Researcher: The surface this nanobody covers on its target, a thioredoxin domain-containing protein, takes in the N-terminal loop, hydrophobic strand residues and a neighbouring helix.

The target sequence is: MPLVFPSFSVQSPDQVLSQVPEATSSASPFFLTFFASIDPNTGESWCIDCRKAQPVIDQHVPEANSALVFVGDRSEWKSSPLREAFGISRIPTIVKLTSKPSATSVSDSTSSHLVESDILDQAKLKKFLNLE

The starting nanobody is: QVQLQESGGGLVQAGGSLRLSCAASGTSSIFSVMGWYRQAPGKQREWVAGIVGRVNTDYADFVKGRFTISRDNAKNTVFLQMNSLKPEDTAVYYCNRVNVLNPGEPDPWGKGTQVTVSS

Computed backbone of the complex, before any changes:
Amino acid sequence: MPLVFPSFSVQSPDQVLSQVPEATSSASPFFLTFFASIDPNTGESWCIDCRKAQPVIDQHVPEANSALVFVGDRSEWKSSPLREAFGISRIPTIVKLTSKPSATSVSDSTSSHLVESDILDQAKLKKFLNLE
Amino acid sequence: QVQLQESGGGLVQAGGSLRLSCAASGTSSIFSVMGWYRQAPGKQREWVAGIVGRVNTDYADFVKGRFTISRDNAKNTVFLQMNSLKPEDTAVYYCNRVNVLNPGEPDPWGKGTQVTVSS
């Protein structure tokens, strides 16, 4: 029996921000994981760094206070408005929010980032996710 | 052991509405895809709707505009709001959970919930 996956649209910055709960705070942060989309020809994320990180992200990043954000294919990512809106230039990146932004971009004072190889360091990841 | 429990089925008149629920035991990852499928007697199980994360949804053409998939903020429960029901929607409805990065190993199917639409 074939399983069918949803067709994934690339989210705009506003759509991503709409996922952030109003109650988001330093005590109850919200995490956004920016990840390369699945290449339909290979069935895998097109970004090797994303593929390296996926087991660690899968194991440790909780679904409850998080949202996954696919950034599109290589072409879509290169010109993505998500880069400026969330201060990201590399994937995978996990962005920690300590408040829901009132604008279409996050601020340095209410957000922090964990990027690529730092995600692979499980001690850094767990501390970043408040799991210790 | 991961288990999926469907509920909310029943008998309803054509044009009516039902809301199905799917409760999943165990922890989901952010890569989890939840979906609804249905199987009428003598037919193959067919995909109805799917959701990834909070907002990435998709629907089979035969239910577009009538059915809405949604997810609890806790992400352990998925709903299917079924409006404008037709007799051809009569089936056992199943939910399923699969990791998008390992689609060959879906969670075991639950028992499903019967939806019967009378004309």

Modeller: Every structure and binding outcome here is computed, not measured. Numbering is sequential along each chain, with no antibody scheme.

Researcher: With S to D at nanobody position 28 and V to L at 33, is the variant a tighter or looser binder?

Modeller: Neither; predicted affinity roughly matches the start, which stays. In CDR1, residue 28 only grazes target E63 either way, while L33 keeps target P6 but loses F5.

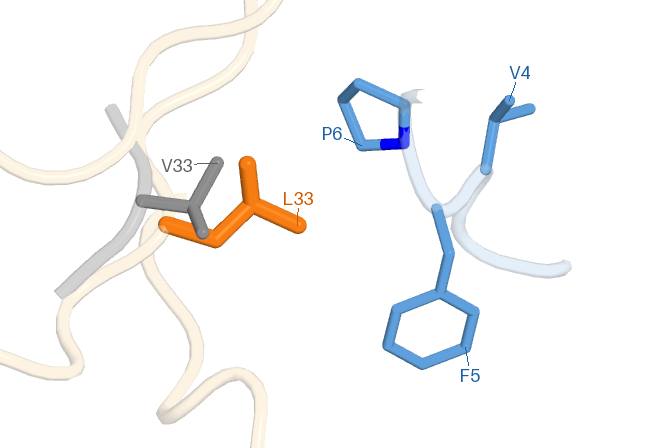
V to L at position 33, old side chain gray and new orange, with target V4, F5 and P6 in blue. Only one of the repeated predictions is pictured each time, with dashes for its possible hydrogen bonds; some don't hold up in repeat predictions, and the text doesn't count them.

Researcher: Is G to N at position 50 better, worse or equivalent?

Modeller: Equivalent in the predictions, so it is left out. This CDR2 glycine skims target P6; asparagine rests against it and hydrogen-bonds to the target's V4 backbone. Binder D58 loses its bond to target S7, possibly offsetting that.

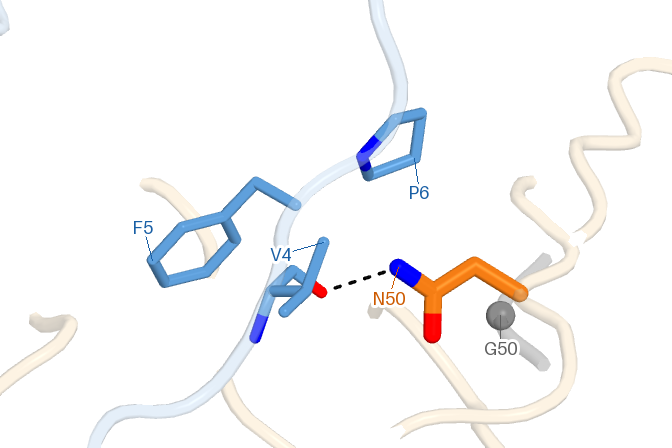
G to N at position 50, with target V4, F5 and P6.

Researcher: What affinity change is expected from V to I at position 52 with V to R at 98?

Modeller: A predicted increase, making this the best design so far. In CDR2, the larger I52 keeps target F8 and trades P6 for hydrophobic L68. In CDR3, R98 retains target L3 and F5 and adds a hydrogen bond to the L3 backbone. Either mutation could be responsible.

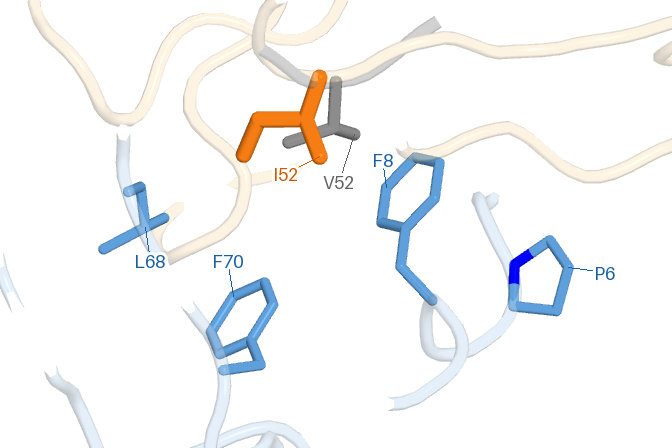
V to I at position 52, with target P6, F8, L68 and F70.

Researcher: Do S to R at position 29 and I to R at 30 help or hurt?

Modeller: They hurt predicted binding and are dropped. Residue 29 loses its hydrogen bond to target D58. Residue 30 leaves target T33, I57, V61 and L68, bonding instead to D58 and S66. A charged side chain probably suits that largely hydrophobic patch poorly, though neither mutation appears alone.

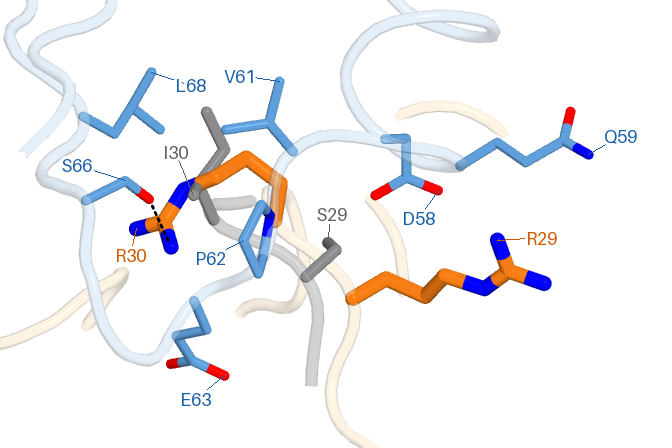
S to R at position 29 and I to R at 30, with target D58, V61, E63, S66 and L68.

Researcher: Suppose V to P at position 33 were present. Would the binder be poorer?

Modeller: Yes, far poorer by prediction, so valine stays. Valine contacts target F5 and F8, whereas proline scarcely reaches F8. Since the leucine variant tolerates losing F5, proline's rigid backbone and missing amide hydrogen may be the greater problem.

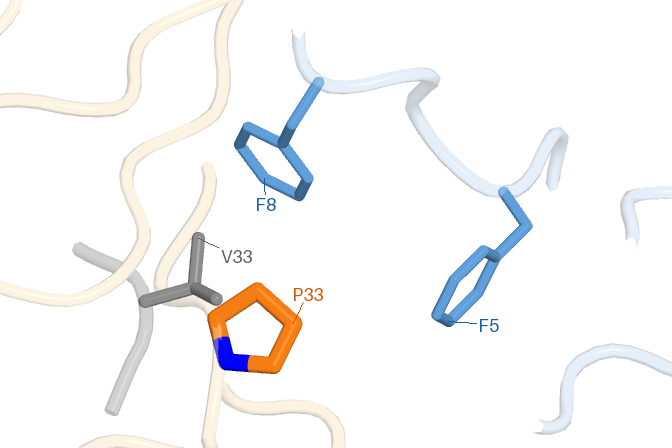
V to P at position 33, with target F5 and F8.

Researcher: Is binding tighter or looser with V to M at position 33 and R to V at 54?

Modeller: Tighter, as modelled, and both carry forward. M33 exchanges target F5 and F8 for P6. Residue 54 gives up target F30 and bonds to the A64 and S66 backbones, settling against Q19. Binder S28 and I30 gain backbone hydrogen bonds to target E63 and V61, suggesting that the pair lets CDR1 seat better.

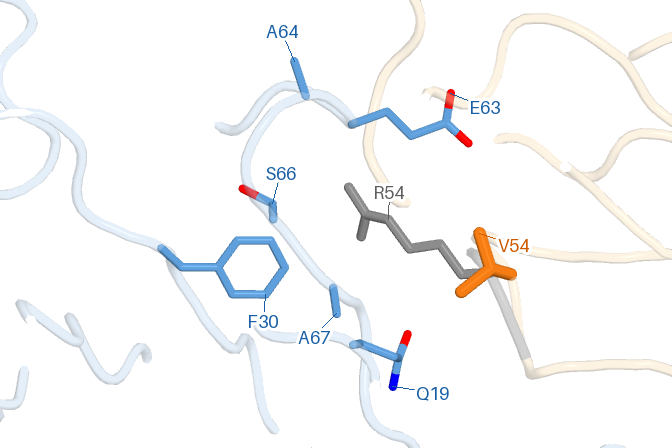
R to V at position 54, with target Q19, F30, A64 and S66.

Researcher: How does G to N at position 53 with R to I at 98 rate: better, worse or equivalent?

Modeller: A worse predicted binder, so neither is kept. Glycine hardly meets target E63, while N53 touches A67 and bonds to Q19 and the L68 backbone. I98 contacts target F5 but loses arginine's hydrogen bond, by now to the target's V4 backbone. Losing that bond, or glycine's flexibility, may outweigh the additions.

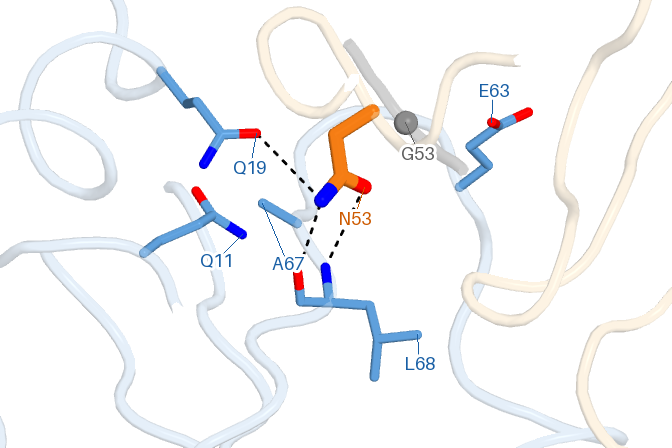
G to N at position 53, with target Q19, E63, A67 and L68.

Researcher: What should happen to affinity with L to F at position 101 and P to E at 106?

Modeller: An increase is expected, and this becomes the best design so far. F101 keeps leucine's packing against target F35, I38 and Q54, loses a backbone bond to Q54, and reaches E44, S45 and F70. Residue 106 has no lasting target contact either way. The broader aromatic surface is a plausible explanation, but the two effects cannot be separated.

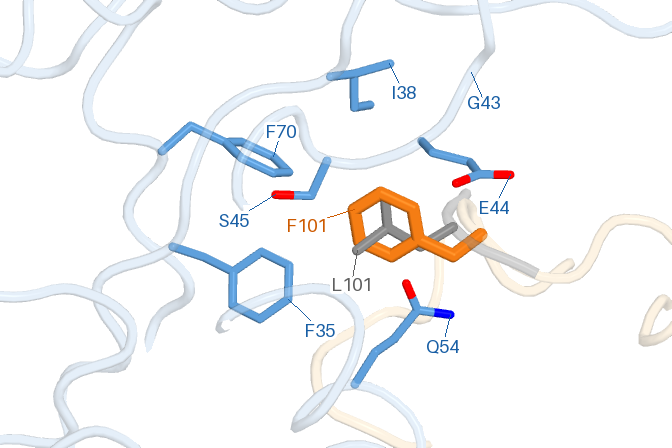
L to F at position 101, with target F35, I38, E44, S45, Q54 and F70.

Researcher: Does N to R at position 99 help or hurt?

Modeller: Neither, in the predictions, so asparagine stays. Its hydrogen bond to target D58 becomes a salt bridge, whose attraction may be offset by the cost of shedding water.

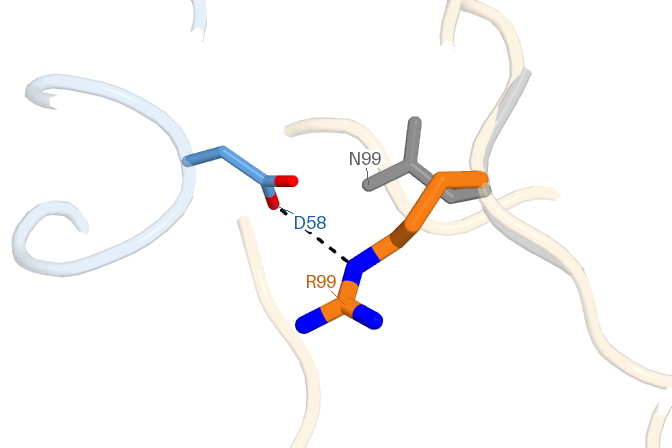
N to R at position 99, with target D58.

Researcher: Would I to S at position 52 make a poorer binder?

Modeller: Yes, a poorer one is predicted, and isoleucine remains. It now lies against target F8, L68 and F70, while serine reaches only F8. A small polar group probably leaves this hydrophobic patch underfilled.

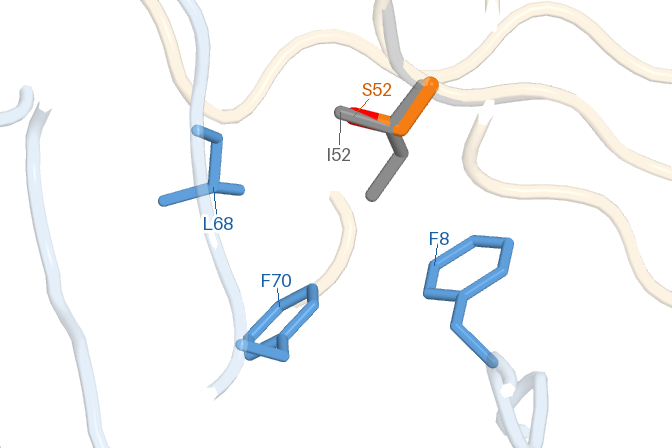
I to S at position 52, with target F8, L68 and F70.

Researcher: Tighter or looser with S to A at position 29 and I to P at 52?

Modeller: Far looser by prediction, so both are discarded. Alanine still touches target D58 but lacks the hydroxyl to bond with it. Proline keeps target F8 but exchanges L68 and F70 for P6, and binder N56 loses its bonds to target Q11 and L68. Both mutations may contribute.

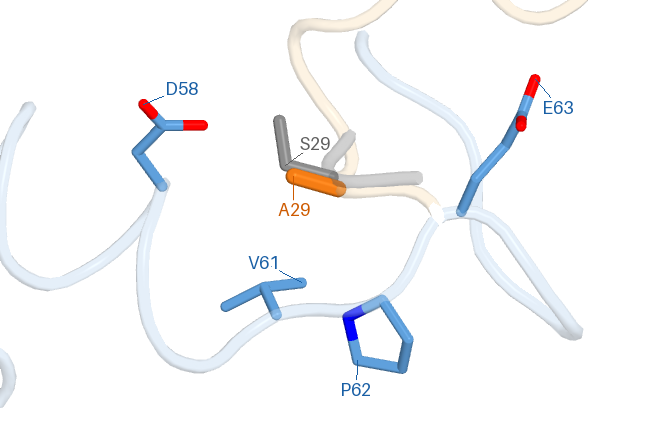
S to A at position 29, with target D58, V61, P62 and E63.

Researcher: Is P to R at position 103 better, worse or equivalent?

Modeller: Equivalent as computed, so proline stays. Both lean on target L3, arginine perhaps using the hydrocarbon part of its side chain.

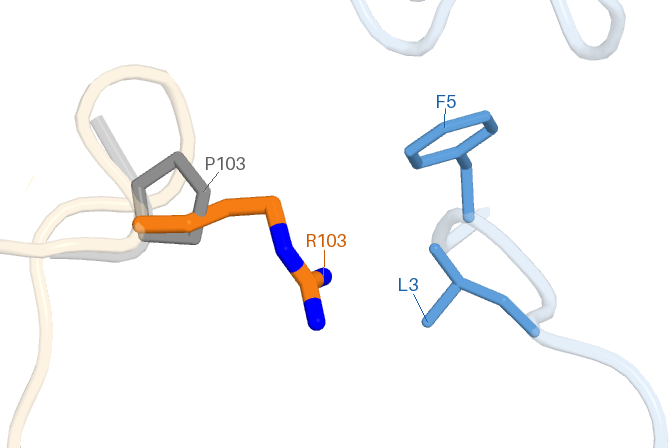
P to R at position 103, with target L3 and F5.

Researcher: What is the expected affinity change for D to G at position 107?

Modeller: A predicted increase, and the mutation is kept. Neither residue holds a stable target contact, so direct contacts do not explain it. Binder V100 gains target F8 and binder P103 gains target F5, hinting that glycine lets CDR3 settle differently.

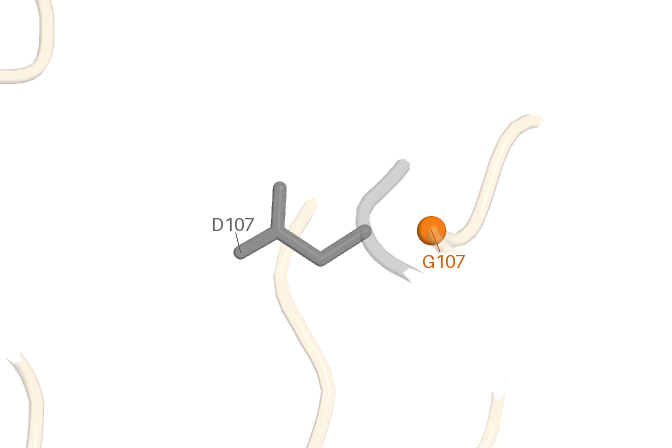
D to G at position 107, with no target residue near enough to draw.

Researcher: Does I to L at position 52 help or hurt?

Modeller: It hurts modelled binding and is dropped. Leucine touches the same target F8, L68 and F70, but binder N56 loses its bonds to target Q11 and L68, and binder R98 its bond to target V4. The different branching may shift the surrounding fit.

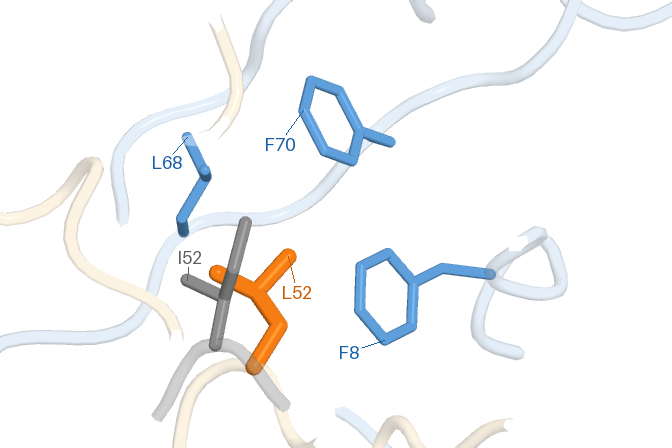
I to L at position 52, with target F8, L68 and F70.

Researcher: Suppose I to F at position 52 came with F to A at 101. Would binding be poorer?

Modeller: Yes, far poorer in the predictions, so neither stays. F52 retains target F8, L68 and F70, but A101 loses target F35, I38, E44 and S45, keeping only Q54. Removing that ring probably costs packing, though extra bulk at 52 may also matter.

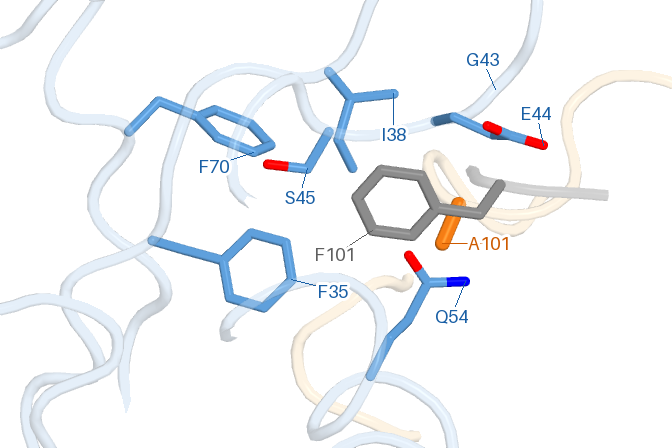
F to A at position 101, with target F35, I38, E44, S45 and Q54.

Researcher: Which design is best overall?

Modeller: The one combining V to M at 33, V to I at 52, R to V at 54, V to R at 98, L to F at 101, P to E at 106 and D to G at 107. It is predicted to bind far better than the start, with a confidently modelled interface.

Its sequence is: QVQLQESGGGLVQAGGSLRLSCAASGTSSIFSMMGWYRQAPGKQREWVAGIIGVVNTDYADFVKGRFTISRDNAKNTVFLQMNSLKPEDTAVYYCNRRNVFNPGEEGPWGKGTQVTVSS

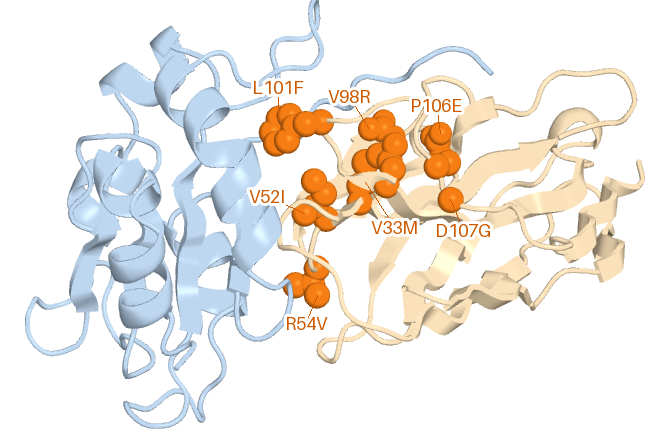
The final complex, target pale blue and binder pale orange, with side chains that differ from the start as orange spheres.

Researcher: What does this target want from a binder?

Modeller: The predictions favor well-fitted hydrophobic side chains: I30 and F31 around target L68, I52 against target F8, L68 and F70, and aromatic F101 beside target F35 and I38. Around these they favor hydrogen-bonding partners: S29 and N99 for target D58, N56 for target Q11 and the L68 backbone, and R98 for the target's V4 backbone. Glycine is favored at 107, apparently indirectly; it is the only retained mutation whose benefit is seen alone.

They disfavor proline at 33 and serine or leucine at 52. Paired mutations also caution against arginines at 29 and 30, alanine at 29 or 101, proline or phenylalanine at 52, and asparagine at 53 with isoleucine at 98. An added hydrogen bond at 50 or salt bridge at 99 brings no predicted gain.